Client: The target is the archaeal large ribosomal subunit protein eL33: MKGAVISIRRGLKRQYPNQAILVIKGVNSFNEACRLIGRKVILTLNSNKRIIGKIIRAHGKKGKVIARFRKPLPGQVIGTKVEIL

The starting antibody Fv, numbered sequentially along each chain, is: VH: QVQLVQSGAEVKKPGSSVKVSCKASGGSFSDYYTSWVRQAPGQGLEWMGGILHFVDYTNYAQKFQGRVTITADESSAYMELSSLRSEDTAVYYCATNDSDSNFYIFHYWGQGTLVTVSS VL: DIQMTQSPSTLSASVGDRVTITCRASQNIYNNLAWYQQKPGKAPNLLIYKASTLHTGVPSRFSGSGSGTEFTLTISSLQPDDLATYYCQQFRVLPTFGQGTKVEVK

This is the structural model for those sequences.
Amino acid sequence: MKGAVISIRRGLKRQYPNQAILVIKGVNSFNEACRLIGRKVILTLNSNKRIIGKIIRAHGKKGKVIARFRKPLPGQVIGTKVEIL
Amino acid sequence: QVQLVQSGAEVKKPGSSVKVSCKASGGSFSDYYTSWVRQAPGQGLEWMGGILHFVDYTNYAQKFQGRVTITADESSAYMELSSLRSEDTAVYYCATNDSDSNFYIFHYWGQGTLVTVSS
Amino acid sequence: DIQMTQSPSTLSASVGDRVTITCRASQNIYNNLAWYQQKPGKAPNLLIYKASTLHTGVPSRFSGSGSGTEFTLTISSLQPDDLATYYCQQFRVLPTFGQGTKVEVK
């Protein structure tokens, strides 16, 4: 499945530098997003380095998800493609 | 490296809609986040929204939510603004990121399209 | 929304002068700042992004500095081609622009 990073997750009082909000092609509802919880996510940087993560939660009503990655994300990841396995 | 060419100037009546196009030469819009930014005469720049066609993701500024619709195909992006008012008179720019940069860094710009809203 | 405030609004300078424009964010934006140049009747052009990274093809007399809430664009020696309006823009969240700084010949 194909997706993209649209933001790095931030709360009101804390930041989650290893968590990102993703949009996923063809995933347009909360229920569709929930079915993806637990799936592996591969983020490939422009240097061809890969960061592995996992979908941990649905985000909102329109099919977005939150993914947790094994490493903190560099600031330039917004707009980066991801693959959901 | 991406060249963006926009559709020509338009004159519109209040209450109507306008659709401005933006065509990429030398590439496709699938990998780029394409934004629309407007500038009223003598005023600053105002981001309206954008689209990442690769995943059919659109995002709009709150001010324009409900009046703006942004779409794209492989070669072109489109911005439609409805319920036009005189204060919508502006130059409308399309702009894209670079393929490896943040959505909201505007690396490439179209030439602009003047939309005049008058009775 | 993050408000961006530029100063000065208008600046008069001679060719060869050092020009400094400041930009203040209402909240911490880290280094998520870009600078644009706009000449009359033309689209904006990207000069600097991530506060200090020079965009490809931009002359080295342009430089950017700052982080957090305070940012500076510097032109080390003003050229005739640099007479334009300059905008800062944050990209930490949904983008917003400063009101612009018009650079004029003295």
């Amino acid at each position: 499945m194909k997706g993209a990073v649209i933001s790095i997750r931030r709360g009101l009082k804390r930041q989650y530098p290893n968590q990102a909000i993703l949009v996923i092609k063809g995933v347009n509802s909360f229920n569709e997003a929930c079915r993806l919880i637990g799936r592996k996510v591969i983020l490939t940087l422009n240097s061809n380095k890969r960061i592995i993560g996992k979908i941990i939660r649905a985000h909102g009503k329109k099919g977005k998800v939150i993914a947790r990655f094994r490493k903190p994300l560099p600031g330039q990841v917004i707009g980066t493609k991801v693959e959901i396995l | 490296q991406v060249q963006l060419v926009q559709s020509g100037a338009e004159v519109k009546k209040p209450g109507s809609s306008v659709k401005v196009s933006c065509k990429a030469s030398g590439g496709s819009f699938s990998d780029y986040y394409t934004s629309w930014v407007r500038q009223a005469p003598g005023q600053g720049l105002e981001w309206m929204g954008g689209i990442l066609h690769f995943v059919d993701y659109t995002n709009y500024a709150q001010k324009f939510q409900g009046r703006v619709t942004i779409t794209a195909d492989e070669s072109s992006a489109y911005m439609e603004l409805s319920s036009l008012r005189s204060e919508d008179t502006a130059v409308y720019y399309c702009a894209t990121n670079d393929s490896d940069s943040n959505f909201y860094i505007f690396h490439y710009w179209g030439q602009g399209t003047l939309v005049t809203v008058s009775s | 929304d993050i408000q961006m405030t530029q100063s000065p609004s208008t600046l008069s300078a001679s060719v060869g002068d050092r020009v400094t424009i400041t930009c203040r964010a209402s909240q911490n934006i880290y280094n998520n700042l870009a600078w644009y140049q706009q000449k009359p009747g033309k689209a904006p052009n990207l000069l600097i992004y991530k506060a200090s990274t020079l965009h490809t093809g931009v002359p080295s007399r342009f430089s950017g500095s700052g982080s957090g809430t305070e940012f500076t664009l510097t032109i080390s020696s003003l050229q005739p081609d640099d007479l334009a309006t300059y905008y800062c823009q944050q990209f930490r969240v949904l983008p917003t622009f400063g009101q612009g700084t018009k650079v004029e010949v003295k």

Consultant: All structures and binding effects here are computed predictions, not experimental findings.

Client: The first trial is VH V55W + VH F103L + VL Y30K. V55 rests on target G3, V23 and K25, F103 covers target I6, I78 and G79, and Y30 hydrogen-bonds to target Q15. Does the binder hold on any differently?

Consultant: Yes, it is predicted to lose hold. The variant cannot be placed reliably, so its contacts are unknown. Tryptophan may be too bulky for the valine's spot.

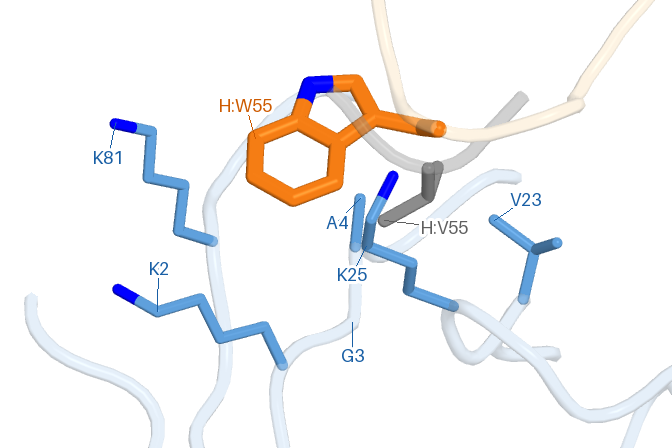
VH V55W, laid onto the earlier pose, near target G3, V23 and K25, with the old side chain gray, the new orange and the target blue. These views use one predicted model apiece and draw its polar contacts as dashes; some don't hold up in repeat predictions, and the text doesn't count them.

Client: Would VH D100G + S101T + F103M be expected to raise or lower binding? D100 lies against target N46, S101 grazes target I78, and F103 covers the target's I6, I78 and G79 patch.

Consultant: It is predicted to raise it greatly, and this becomes the working design. G100 and T101 make only light contact. M103 covers the same patch and adds a backbone-to-backbone hydrogen bond with target I78, while VH V55 gains target A4. Flexible methionine and glycine may let the loop settle closer.

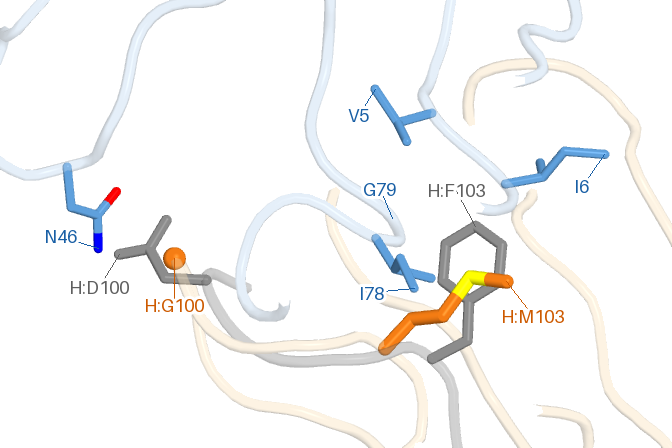
VH F103M and D100G with target I6, N46, I78 and G79.

Client: Categorise VH F54R + VH S99L + VH Y104L + VL R92Q. F54 leans on target K2 and K81, S99 has a backbone hydrogen bond with target N46, Y104 makes no lasting contact, and R92 brushes target R10.

Consultant: Affinity-reducing, by prediction. R54 adds a salt bridge with target E83 and bonds to the target backbone at G3 and V82. However, L99 loses the N46 bond, and VH M103 loses its I78 bond and G79 contact. Unseating that loop probably outweighs the gains.

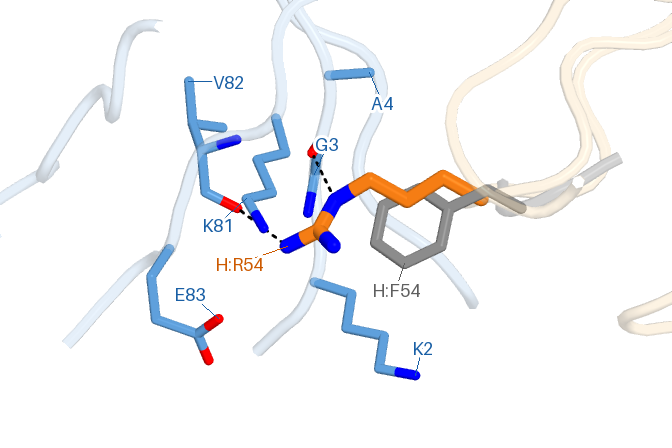
VH F54R with target K2, G3, K81, V82 and E83.

Client: Is the binder improved by VH Y57R + VH G100L + VH T101N + VL R92Y? Y57 sits on target I6 and V23. The others skim the target: G100 at N46 and Q76, T101 at Q76 and I78, R92 at R10.

Consultant: It appears not; predicted binding worsens sharply. L100 presses on target N46 and Y92 hydrogen-bonds to target R10 and Q15. R57 reaches the target backbone at V27 and K62 but abandons I6, and those polar bonds may be poor compensation for lost hydrophobic cover.

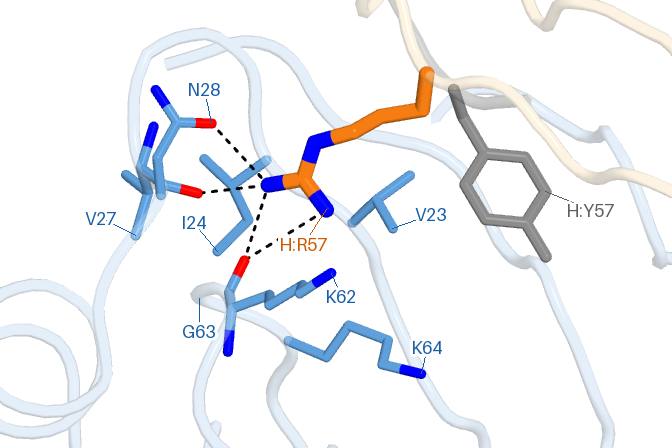
VH Y57R with target V23, V27 and K62.

Client: Next is VH D31E + VH Y57W + VH M103W + VL K50S. D31 forms a salt bridge with target K81, Y57 and M103 flank target I6, and K50 grazes target Q76. Does the grip change?

Consultant: Yes, the modelled grip is far weaker. E31 keeps the bridge and both tryptophans keep their hydrophobic partners, but the backbone bond from VH 103 to target I78 disappears. The larger rings may hold the binder away.

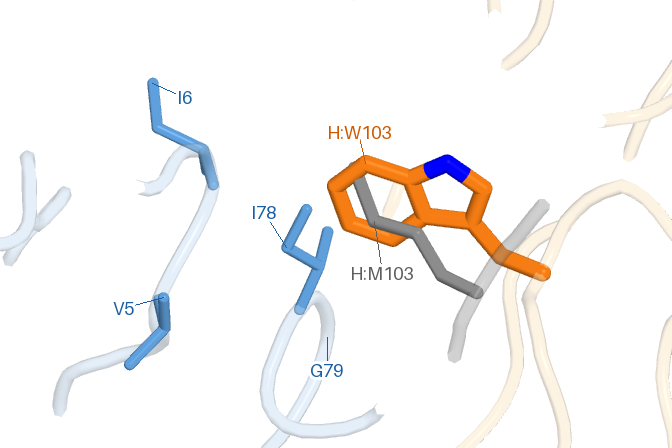
VH M103W with target I6, I78 and G79.

Client: Would VH S30Y + VH D98R + VL Y30G + VL F91T be expected to raise or lower binding? Only VL Y30 touches the target, lightly, at Q15.

Consultant: Raise it, by prediction, so all are carried forward. VH Y30 brushes target K2 and VL T91 brushes target I78, while VH Y104 now settles on I78 and VL R92 on target R10. Removing the VL rings may make room for their neighbours.

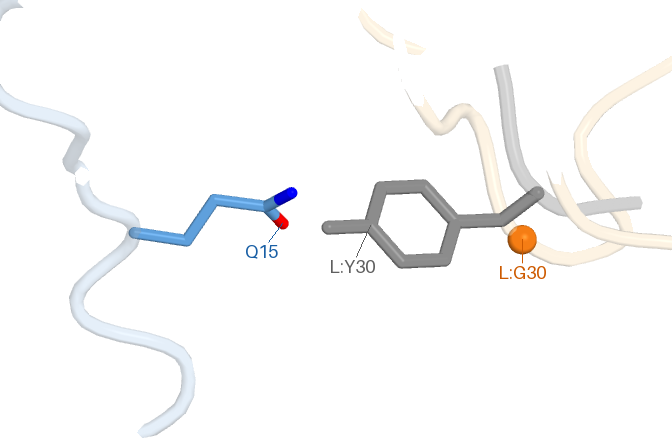
VL Y30G with target Q15.

Client: Categorise VH Y57W + VH Y104F + VL R92I. Y57 covers target I6 and V23, Y104 meets target I78, and R92 lies against the like-charged target R10.

Consultant: Strongly affinity-reducing in the model. Each replacement keeps its partners and the charge repulsion goes, so the contacts don't explain it. Y57W also featured in an earlier large drop, making it a suspect.

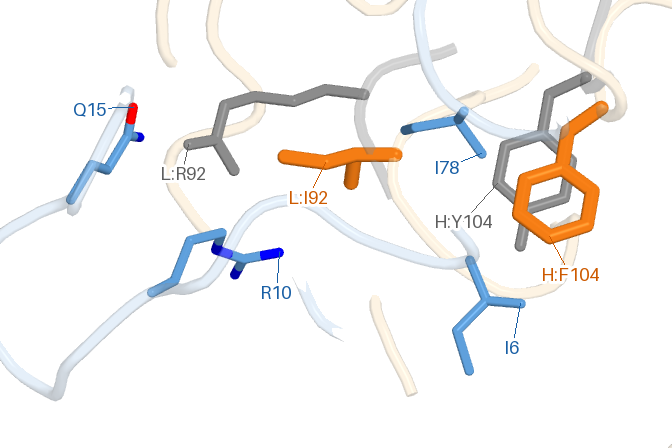
VL R92I and VH Y104F with target I6, R10 and I78.

Client: Is the binder improved by VH H53L + S99P + F106M? S99 now just skims target N46, and the others have no stable contact.

Consultant: It appears so in the predictions, and this is the new working design. None of the new residues engages the target, though VL R92 gains target I8. The benefit may be indirect, perhaps from proline stiffening the CDR-H3 loop.

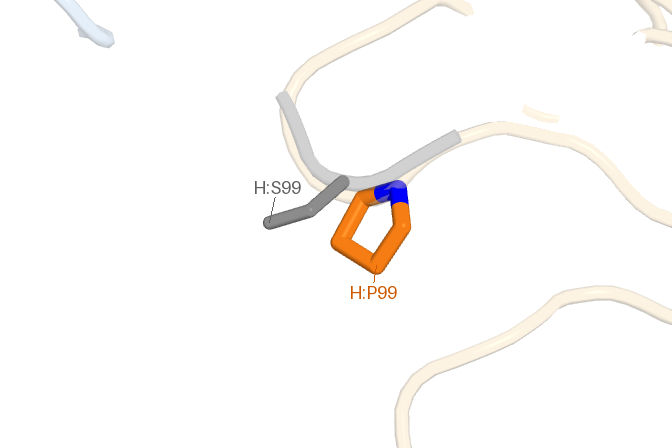
VH S99P, with no target residue close enough to draw.

Client: With VH D31Y + VH N102S + VL R92I, does it hold on differently? D31 pairs with target K81, N102 hydrogen-bonds to the target backbone at G75 and Q76, and R92 lies on target I8, bonding to its backbone.

Consultant: Not really; predicted binding is about the same, so the working design stays. Those bonds give way to glancing contacts, while VL N28 gains a backbone bond with target R10. The lost links seem dispensable, possibly because exposed polar groups are nearly as well satisfied by water.

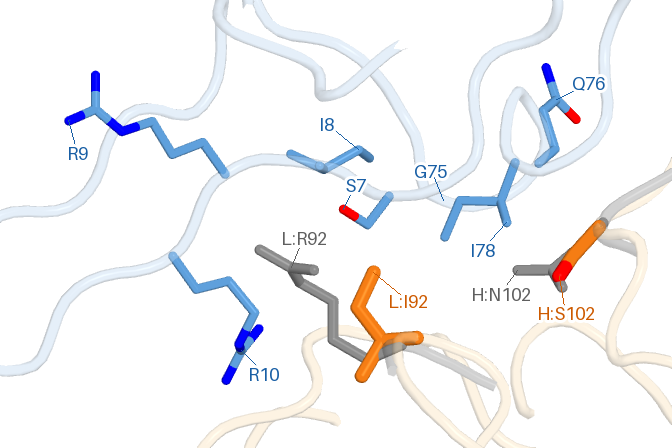
VL R92I and VH N102S with target I8, R10, G75, Q76 and I78.

Client: Would VH L52V + F54L + Y104W be expected to raise or lower binding? On the target, L52 meets G79, F54 spans K2 and K81, and Y104 rests on I78.

Consultant: It is predicted to lower it, by a lot. V52 falls out of contact, L54 loses target K2, and W104 only grazes target I6 and I78. VH N102 takes over from M103 at I78. Shorter side chains and a bulkier ring together seem to shift the fit.

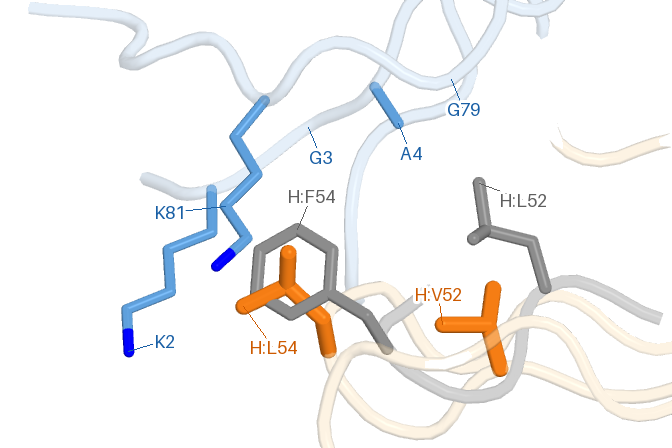
VH F54L and L52V with target K2, G79 and K81.

Client: Categorise VH D56G + VH G100I + VH N102Y + VL R92Y. D56 brushes target K25, G100 has a backbone bond with target N46, N102 bonds to target G75 and Q76, and R92 to target I8.

Consultant: Predicted to be heavily affinity-reducing. I100 keeps its bond, Y102 trades its bonds for contact with target Q76 and I78, and Y92 switches to target Q15. VH L52 and Y104 lose their contacts, suggesting that added bulk displaces the binder.

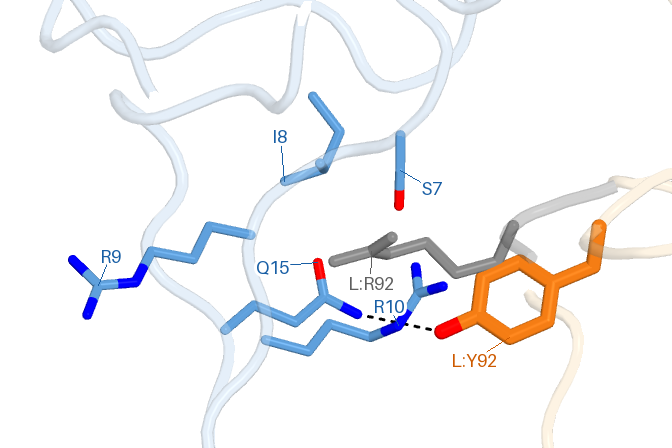
VL R92Y with target I8, R10 and Q15.

Client: Is the binder improved by VH V55T + VH T101V + VH M103N + VL R92W? V55 nestles against target G3, A4 and V23, T101 skims target Q76 and I78, M103 covers the target's I6 patch, and R92 holds target I8.

Consultant: It appears not; computed binding is far worse, with no trustworthy placement. Polar threonine and asparagine plausibly suit those hydrophobic spots poorly.

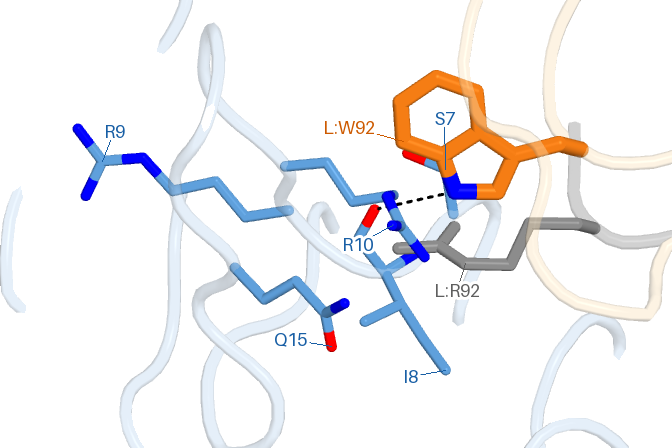
VL R92W with target I8, R10 and Q15.

Client: Does VH Y57F + VH Y104H + VL R92E alter the hold? Their present target partners are I6 and V23 for Y57, I78 for Y104, and I8 for R92.

Consultant: Yes, it is expected to loosen. F57 keeps its partners and E92 leaves I8 for a salt bridge with target R10, but H104 scarcely reaches I78 and VH L52 loses target G79. The charge pair apparently cannot offset the other changes.

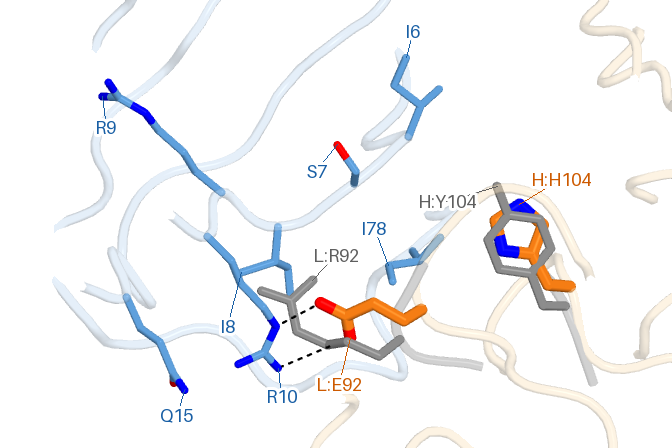
VL R92E and VH Y104H with target I8, R10 and I78.

Client: Would VH D31W + F54T + Y104N be expected to raise or lower binding? D31 pairs with target K81, F54 spans target K2 and K81, and Y104 meets target I78.

Consultant: The prediction is a substantial drop, and no dependable bound arrangement emerges. Since an earlier variant tolerated losing the salt bridge, I suspect the missing rings more.

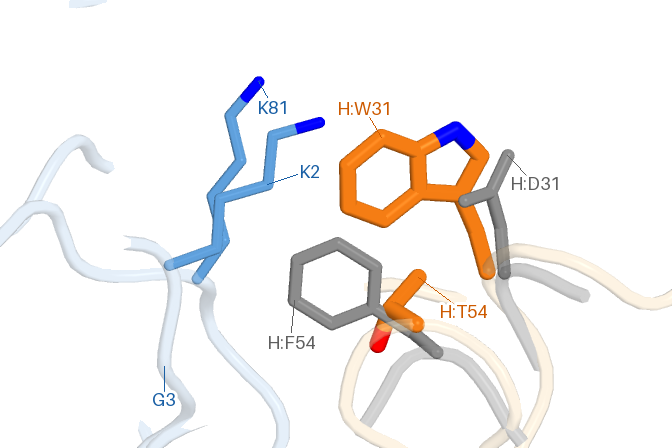
VH F54T and D31W with target K2, G3 and K81.

Client: Categorise VH F54W + VH R98D + VL R92I + VL V93S. F54 lies across target K2 and K81, R98 has no regular partner, R92 holds target I8, and V93 touches target R10.

Consultant: Affinity-neutral in the model, so it isn't kept. W54 retains both lysines and bonds to the backbone of target G3, while I92 makes only faint contact and S93 lets go. A broad ring probably suits the lysines' hydrocarbon stems.

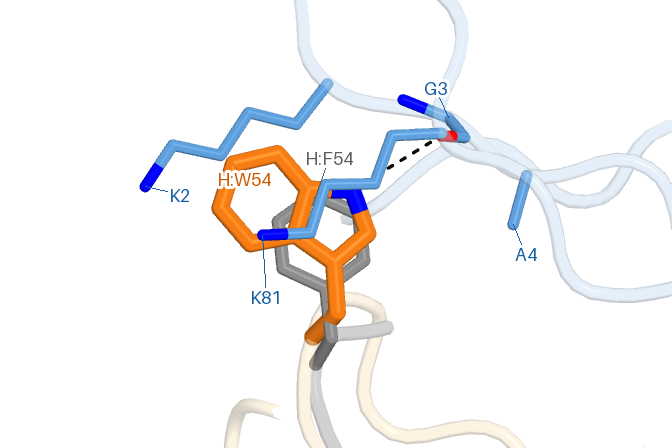
VH F54W with target K2, G3 and K81.

Client: Is the binder improved by VH Y57R + VL R92F + VL V93A? Y57 covers target I6 and V23, R92 holds target I8, and V93 touches target R10.

Consultant: It appears not; predicted binding falls steeply. F92 moves to R10, which A93 hardly reaches. R57 again gives up I6 for backbone bonds to target V27 and K62, reinforcing the suspicion that this position needs its ring.

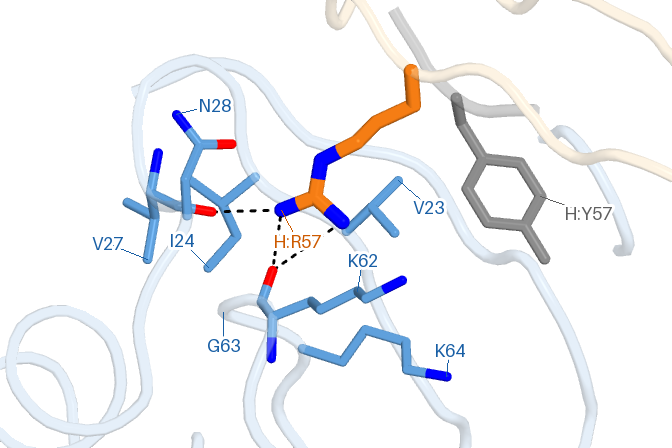
VH Y57R beside target V23, V27 and K62.

Client: Does it hold on differently with VH F54Y + VL G30F + VL R92I? F54 spans target K2 and K81, G30 makes no lasting contact, and R92 holds target I8.

Consultant: Not really; the prediction is much as before. Y54 keeps both lysines, F30 rests on target Q15, and I92 skims target R10 and I78. An aromatic again seems acceptable at VH 54.

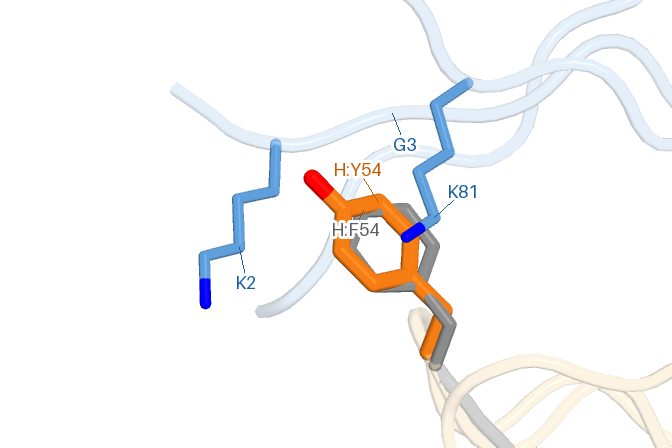
VH F54Y with target K2, G3 and K81.

Client: Which design is best overall?

Consultant: The working design from the eighth trial, predicted to bind far better than the start. It carries VH S30Y + H53L + D98R + S99P + D100G + S101T + F103M + F106M and VL Y30G + F91T: VH: QVQLVQSGAEVKKPGSSVKVSCKASGGSFYDYYTSWVRQAPGQGLEWMGGILLFVDYTNYAQKFQGRVTITADESSAYMELSSLRSEDTAVYYCATNRPGTNMYIMHYWGQGTLVTVSS VL: DIQMTQSPSTLSASVGDRVTITCRASQNIGNNLAWYQQKPGKAPNLLIYKASTLHTGVPSRFSGSGSGTEFTLTISSLQPDDLATYYCQQTRVLPTFGQGTKVEVK

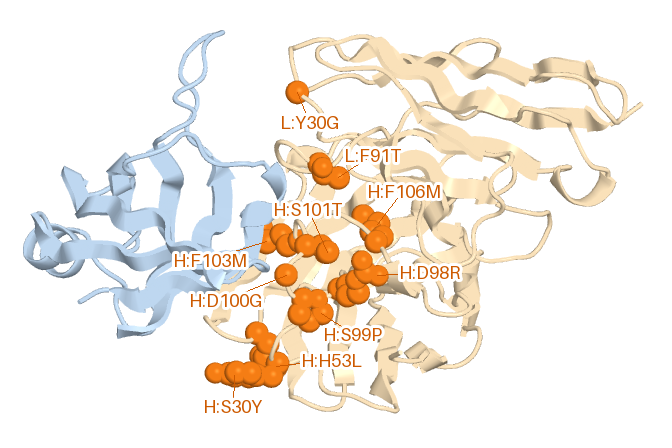
The final complex, with the target pale blue, the binder pale orange and side chains differing from the start as orange spheres.

Client: What does this target want from a binder?

Consultant: Replacements always came in groups, so individual preferences are inferences. The predictions favor hydrophobic cover of target I6, V23, I78 and G79: leucine at VH 52, valine at 55, tyrosine at 57 and 104, and methionine at 103 with its backbone bonded to I78. They also favor an aromatic at VH 54 across target K2 and K81, and glycine at VH 100 beside target N46.

The polar links from VH D31, VH N102 and VL R92 look more negotiable, and isoleucine can be tolerated at VL 92. The predictions argue against arginine or tryptophan at VH 57, non-aromatics at VH 54, bulk at VH 100, aromatics at VL 92, and trading hydrophobic fit for extra salt bridges.